Scientist: What is the target?

Colleague: It is a Methylobacter protein, annotated as containing a plasmid segregation protein ParM domain, and our sequence may be just one domain of it. The site is a largely hydrophobic helical surface with lysines along its edges.

Scientist: The target sequence is MDELELLFSQDHAIDIGGETVDVSPVRLGELARLAKLFKGAVIEVKGTPTEIATKLLTSGEADRIIAALSVAARQDQAFIEALELDDAVRLLAAVIESNADMIKKKLMPAISQITAALSAGASASPD

The starting design, an 84-residue minibinder, is SDDEDEAFFLLQLFALVLSENNPDIEDIEVREVRDEDGEETIFELSFSYKGNEYSVRFDAGELSELDFDAFFDRVPEKILEALQ

Predicted starting complex, target first:
Amino acid sequence: MDELELLFSQDHAIDIGGETVDVSPVRLGELARLAKLFKGAVIEVKGTPTEIATKLLTSGEADRIIAALSVAARQDQAFIEALELDDAVRLLAAVIESNADMIKKKLMPAISQITAALSAGASASPD
Amino acid sequence: SDDEDEAFFLLQLFALVLSENNPDIEDIEVREVRDEDGEETIFELSFSYKGNEYSVRFDAGELSELDFDAFFDRVPEKILEALQ
Repeated sequence: MDELELLFSQDHAIDIGGETVDVSPVRLGELARLAKLFKGAVIEVKGTPTEIATKLLTSGEADRIIAALSVAARQDQAFIEALELDDAVRLLAAVIESNADMIKKKLMPAISQITAALSAGASASPD
Repeated sequence: SDDEDEAFFLLQLFALVLSENNPDIEDIEVREVRDEDGEETIFELSFSYKGNEYSVRFDAGELSELDFDAFFDRVPEKILEALQ
């Protein structure tokens, strides 16, 4: 079981804090838990994954980020809390990168199509 | 419901990304519109683009049942249909 699981998650794993951590993109239920954690918060992140991770973990919202990382990296919150900052940044950056790559593949083509449709409609459709 | 709150968050995320990638989009907003009879919740995505106003409505119950891939396929599809 563990060997098969490791083989299936080989591209989405990182060695952090003595563990092999699953950083595969979040599923809808995990994203939903993340959404609940960030209810009422503005989610504006710009920069490289490492820059974003550093800002989040050194912000006044670190407790929220620790809880979010526990969800997205499938680890107990105690494990996340025990990490040295460099390791926590590496882990969060890996989580961000994995999820951003999936979102970019899904979302950016759709955004481009909508942009093209808006541009065409604005030229041709007076109201 | 918690599932509808989650779908609302994801729709806000879509709206944010759409707005960040389209500087000419103005007044973008996602809001909850309650059915008078209260059976279904409607999410409305609205915005202006170069003087034209757009409004797209989603059944919150339907969105809340979609997995991640289906959600991010269905939302753009509905928006594109509304732009036709």

How do they meet?

Colleague: The binder's first helix rests on target L31, A35, F38, L107 and I111, while its third covers the stretch from target M102 to L118. Every structure and outcome here is an in silico prediction, with binding judged by how a model scores the interface.

Scientist: Take each variant against the incumbent, the best design so far. What does E29->I do?

Colleague: It scores about level with the start, which stays. Neither side chain at this binder strand position makes steady contact with the target.

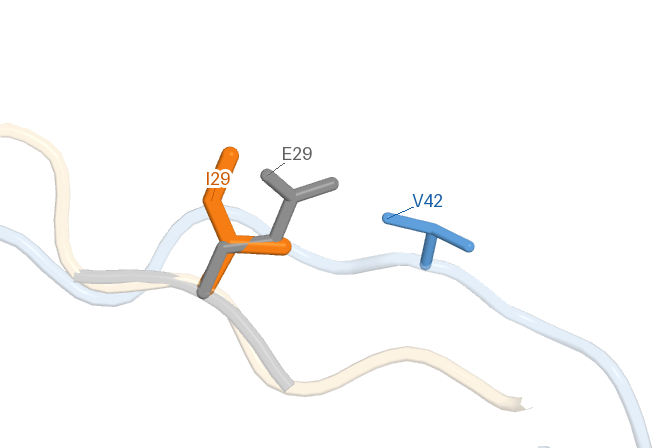
E29->I near target V42, with the old side chain gray, the new one orange and target residues blue. These views use one predicted model apiece and draw its polar contacts as dashes; the text counts only contacts that most of the models share.

Scientist: And N22->R, Y49->V, L66->F and D67->L together?

Colleague: That variant scores below the incumbent, and its placement on the target is uncertain. Binder N22 had hydrogen-bonded to target T115, and binder Y49 had touched target L118, S119 and A122, while the other two positions had no stable contact. Without a reliable pose, no single mutation can be blamed.

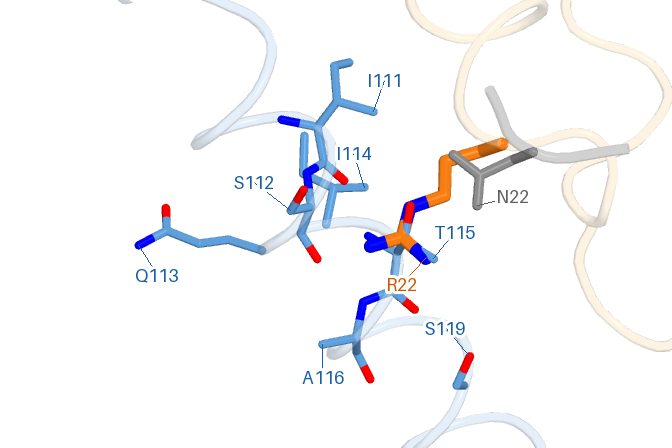
N22->R laid onto the earlier pose, near target I111, I114 and T115.

Scientist: What about E65->S, in the second helix?

Colleague: The score hardly moves. Neither residue engages the target, and binder K50 leaves target A122 at no evident cost.

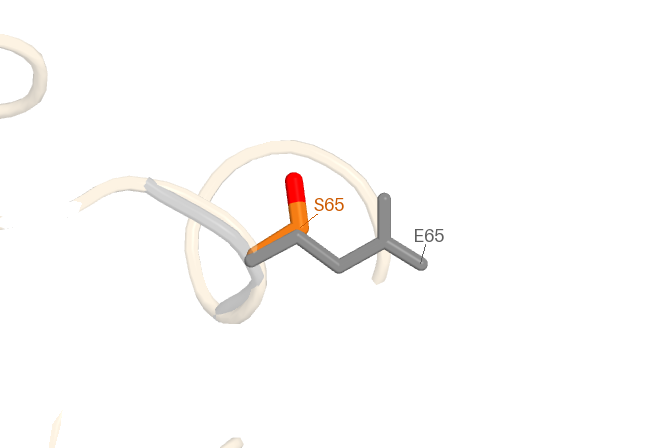
E65->S, with no target residue close enough to draw.

Scientist: How does L10->R fare?

Colleague: It roughly ties the incumbent. Arginine lies against target L31 as leucine did, perhaps using the hydrocarbon stem of its side chain.

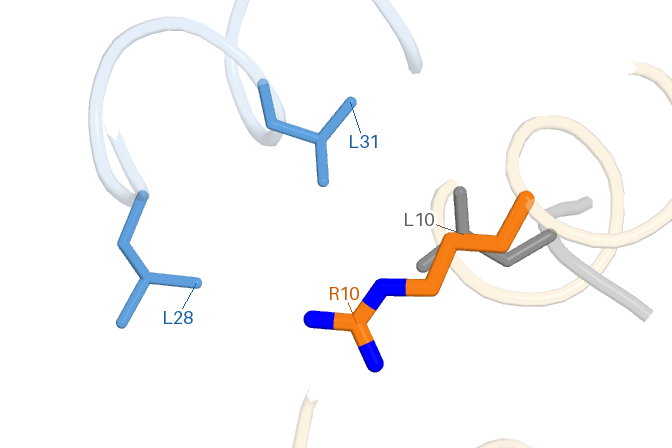
L10->R beside target L28 and L31.

Scientist: And L83->M?

Colleague: It scores about the same, so the start still stands. Methionine, also hydrophobic, keeps the third helix against target A117 and L118. Binder Y49 loses its contacts with target S119 and A122, hinting that they are dispensable.

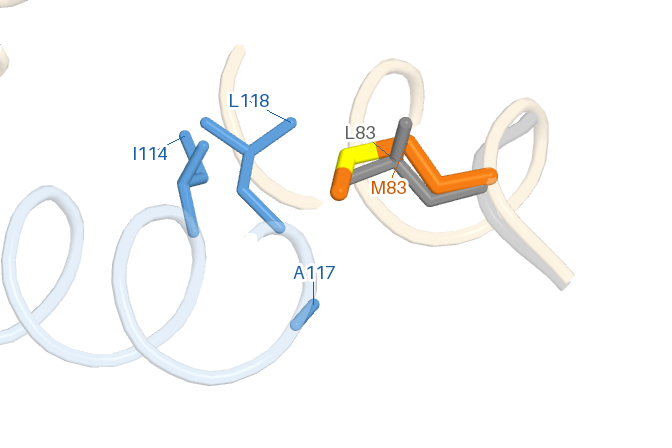
L83->M with target I114, A117 and L118.

Scientist: What comes of L16->I, S19->A, F72->L and Q84->N?

Colleague: The combination is superior by the score and becomes the incumbent. Binder I16 reaches target I43, in a loop, where leucine had no steady partner. Binder L72 keeps target L107 and adds K106, while positions 19 and 84 stay out of contact. Binder Q12 also meets target I43 and hydrogen-bonds to its backbone. Engaging that loop may help, but the four mutations share the credit.

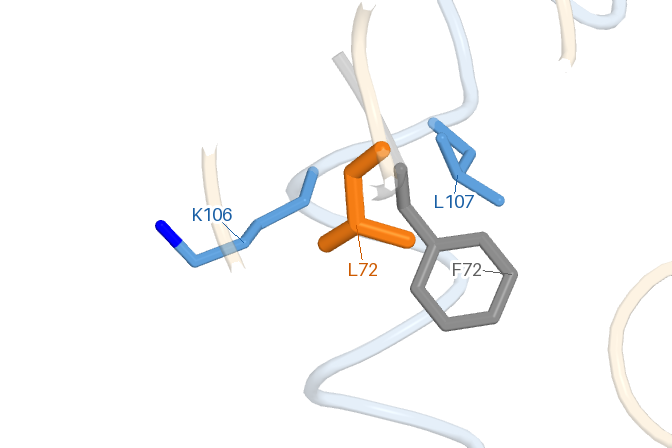
F72->L beside target K106 and L107.

Scientist: What does Y49->H do on that background?

Colleague: It scores above the incumbent and is kept. The smaller ring still touches target L118 but gives up A122 and the hydrogen bond to S119. Those losses do not explain the gain, though they suggest that tyrosine's reach is unnecessary.

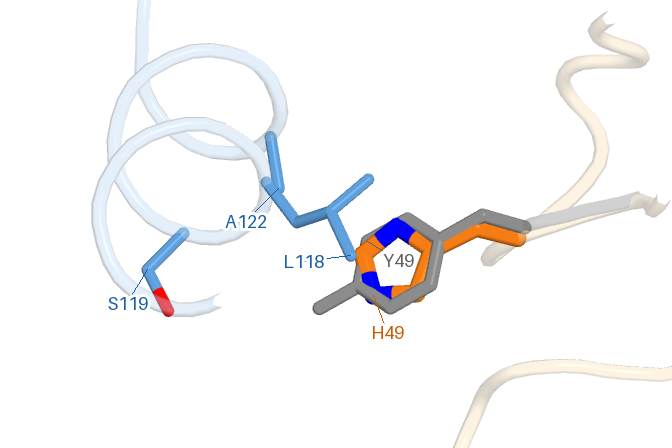
Y49->H with target L118, S119 and A122.

Scientist: And E20->M, in the first helix?

Colleague: This one is inferior by the score. Glutamate's salt bridge with target K104 gives way to methionine packing against target P49 and A100. Meanwhile binder F9 and Q12 both lose target I43, so the cost may lie in a weakened hold on the loop in this background.

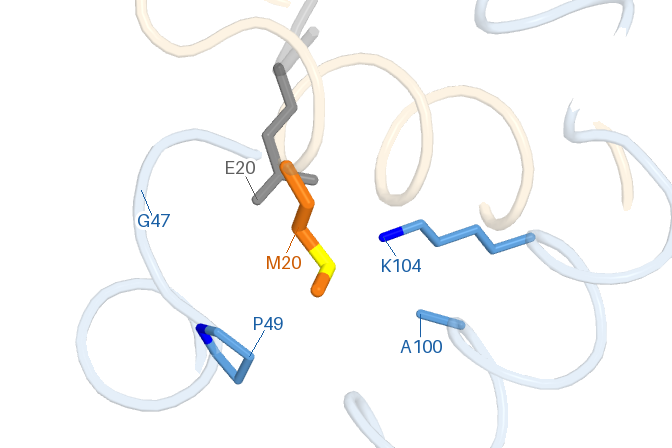
E20->M among target G47, P49, A100 and K104.

Scientist: What happens with Q12->I, N22->F and L72->F?

Colleague: Together they score above the incumbent and replace it. Binder I12 gives up glutamine's hydrogen bond but touches target F38 as well as I43. Binder F22 trades its hydrogen bond to target T115 for wider coverage, across I111, I114, T115 and L118, and the restored binder F72 adds target I103. The pose shifts too, bringing binder I16 to target I96. More nonpolar packing plausibly suits this surface, though no mutation is isolated.

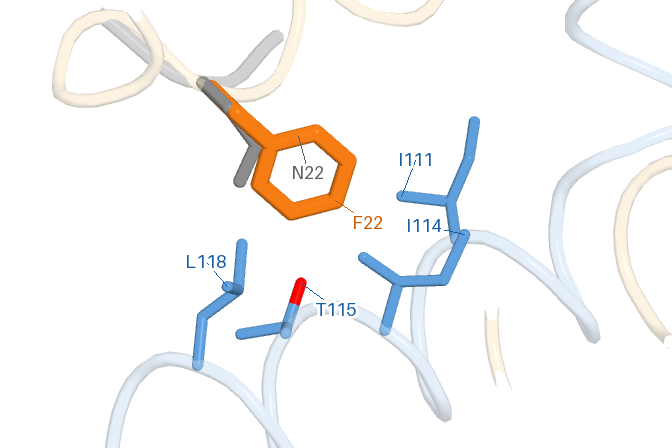
N22->F against target I111, I114, T115 and L118.

Scientist: What if I16->L restores the original residue?

Colleague: The reversal scores below the incumbent. Leucine keeps target V45 and I96 and even adds I52, so lost contacts are not the explanation. Isoleucine's branching close to the backbone may simply fit better.

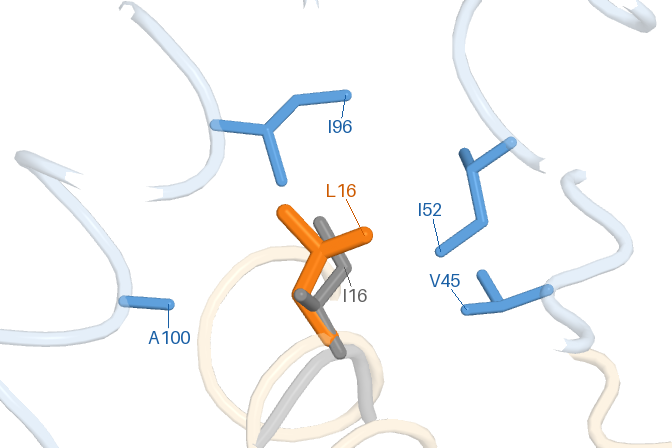
I16->L among target V45, I52, I96 and A100.

Scientist: How about D5->E, F9->Y and N21->H?

Colleague: That variant is far inferior by the score. Binder E5 still touches target K39 but lacks aspartate's salt bridge to it. Binder Y9 keeps target L31, L34, A35 and F38, bringing a hydroxyl to a nonpolar patch, and binder H21 adds target K104 to I111. The lost bridge and a poorly accommodated hydroxyl are both suspects, but the effects cannot be separated.

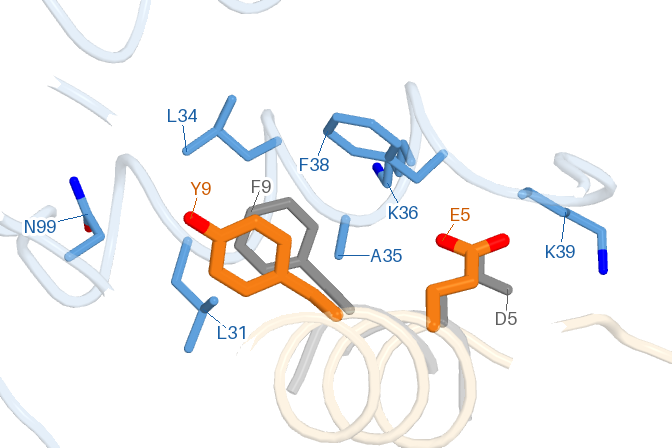
F9->Y and D5->E near target L31, L34, A35, F38 and K39.

Scientist: And D69->S, in the third helix?

Colleague: It scores on a par with the incumbent, which stays. A hydrogen bond to target K106 replaces the salt bridge, so a charge seems optional here.

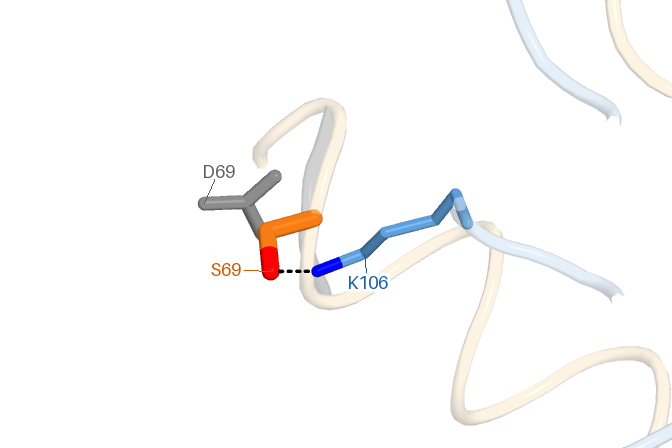
D69->S beside target K106.

Scientist: What does E29->I do in the present design?

Colleague: Now it is superior by the score, and it is carried forward. At the start this position had no steady contact, but the incumbent's glutamate lies against target V42 and E44. Isoleucine keeps the E44 contact without the like charge, which probably relieves repulsion.

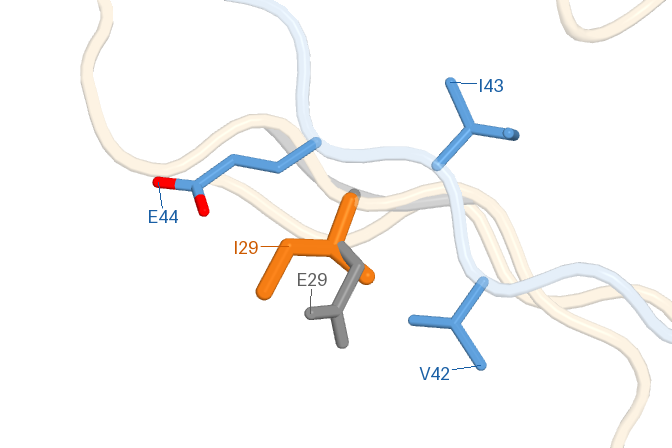
E29->I alongside target V42, I43 and E44.

Scientist: What about L80->K?

Colleague: It scores below the incumbent. Lysine hydrogen-bonds to target Q113 but loses I114, as does binder F22. The polar bond apparently cannot repay the lost hydrophobic packing.

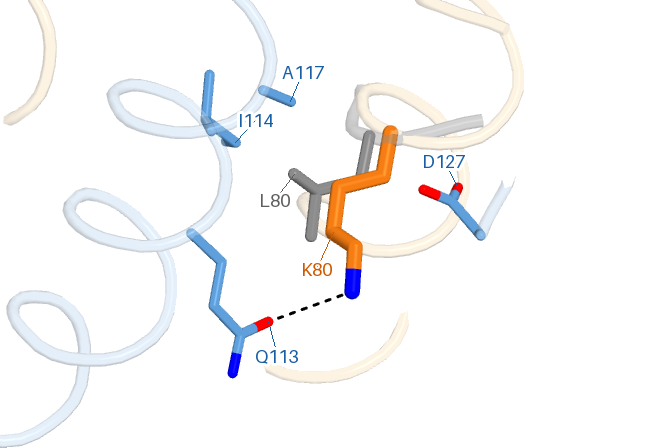
L80->K near target Q113, I114 and A117.

Scientist: And I16->V, I28->F, V30->N and L80->I?

Colleague: They score far below the incumbent, although all four positions keep their partners. Binder V16 still meets target V45, I52 and I96, and binder I80 meets target Q113 and I114. Binder F28 and N30 retain backbone hydrogen bonds to target V45 and I43, respectively. These contacts leave the drop unexplained, though altered side-chain shapes could disturb the fit or the binder's own fold.

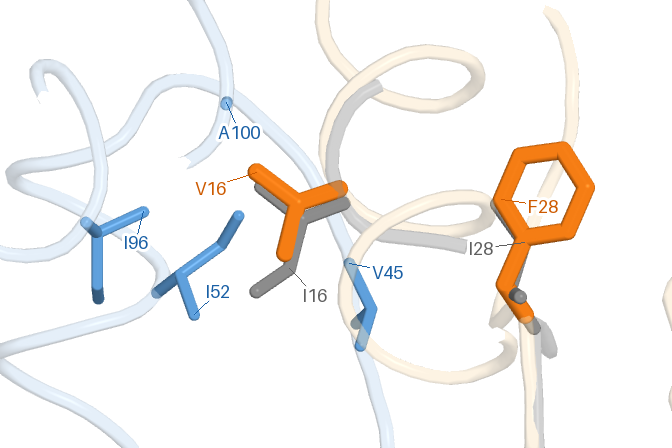
I16->V and I28->F with target V45, I52, I96 and A100.

Scientist: How do V30->P, G61->K, S64->A and F68->V turn out?

Colleague: They come out about even, and none is kept. Proline has no amide hydrogen to donate, and binder P30 loses the backbone bond to target I43, only grazing the loop. Binder position 68 moves from target I103 to K106, while 61 and 64 remain out of contact. That backbone bond seems dispensable, at least in this combination.

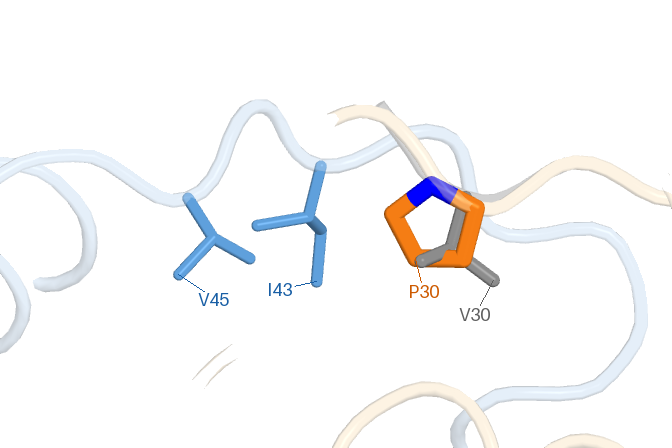
V30->P near target I43 and V45.

Scientist: And E26->I?

Colleague: The score is essentially unchanged, so glutamate stays. Neither residue at this binder loop position holds a steady target contact.

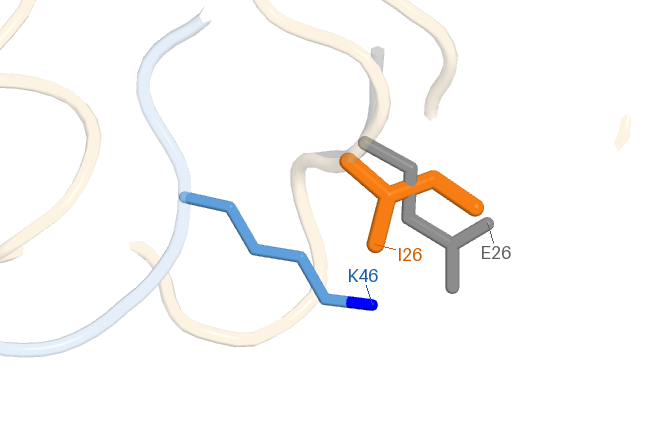
E26->I near target K46.

Scientist: What about E6->L, E26->K, L80->M and L83->F?

Colleague: By the score, that set is inferior. Binder L6 keeps target L31 but loses A32 and A35, and binder K26 has no steady partner. Binder M80 gains target A117 while binder F83 loses it, and binder I79 comes off target I114. Looser packing along both helices could be responsible, but no one mutation stands out.

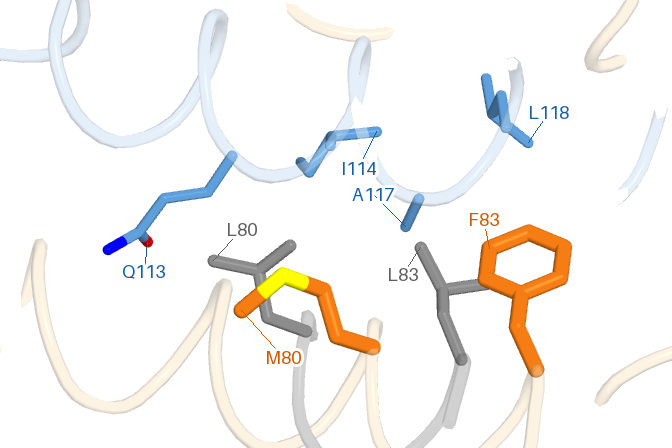
L80->M and L83->F with target Q113, I114, A117 and L118.

Scientist: What does E20->M do on this background?

Colleague: This time it scores above the incumbent and takes over. Methionine again gives up the salt bridge with target K104 and sits against target P49 and A100. Now, however, no contact with target I43 is lost, and binder A19 and the backbone of binder P23 gain target K46, although binder I16 loses target V45, I52 and I96. The intervening mutations may let methionine settle without loosening the loop.

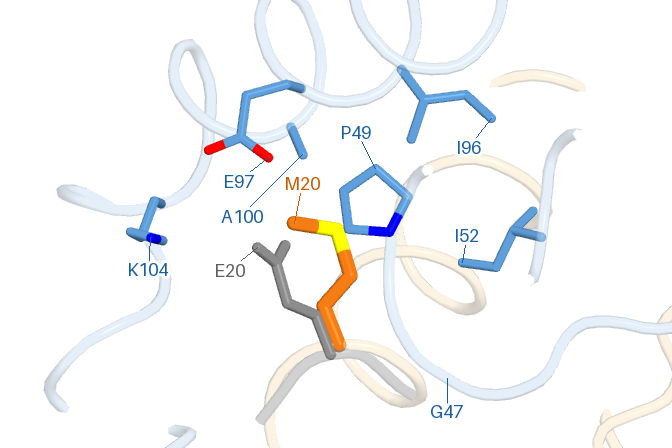
E20->M among target P49, I52, I96, A100 and K104.

Scientist: Which design is best overall?

Colleague: That last one, which scores far above the start and has a confidently predicted interface. It carries Q12->I, L16->I, S19->A, E20->M, N22->F, E29->I, Y49->H and Q84->N.

Its sequence is SDDEDEAFFLLILFAIVLAMNFPDIEDIIVREVRDEDGEETIFELSFSHKGNEYSVRFDAGELSELDFDAFFDRVPEKILEALN

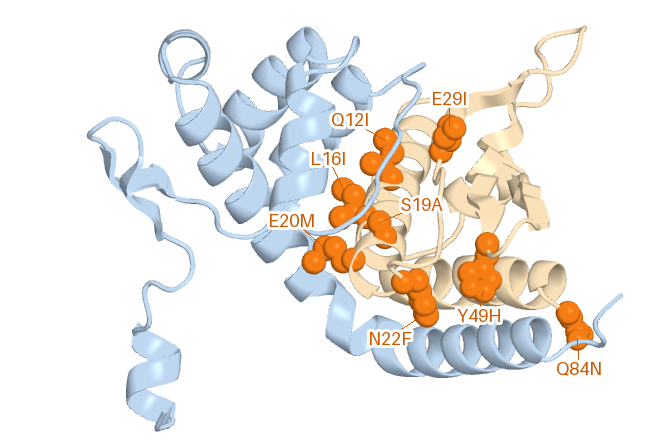
The final complex, with the target pale blue, the binder pale orange and side chains that differ from the start as orange spheres.

Scientist: So what does this target want from a binder?

Colleague: The predictions favor broad hydrophobic coverage. Binder F9 and I12 cover the patch around target F38, binder L13, V17 and F72 meet target I103, and binder F22, L80 and L83 line the stretch from target I111 to L118. Histidine is preferred to tyrosine at binder 49, as is isoleucine to leucine at 16, although I16 ends without a steady contact.

Along the target loop, binder I28 and V30 pair through their backbones with target V45 and I43, and an uncharged residue at binder 29 suits target E44. Acidic binder residues D2, D5, E26 and D73 meet target K36, K39, K46 and K106, respectively, though not every salt bridge is needed.

The predictions argue against lysine at binder 80 and, less directly, against combined changes around binder 5 and 9 or 16, 28 and 30. Methionine at binder 20 is favored only in the later design, so a rejected mutation deserves another look once its surroundings change.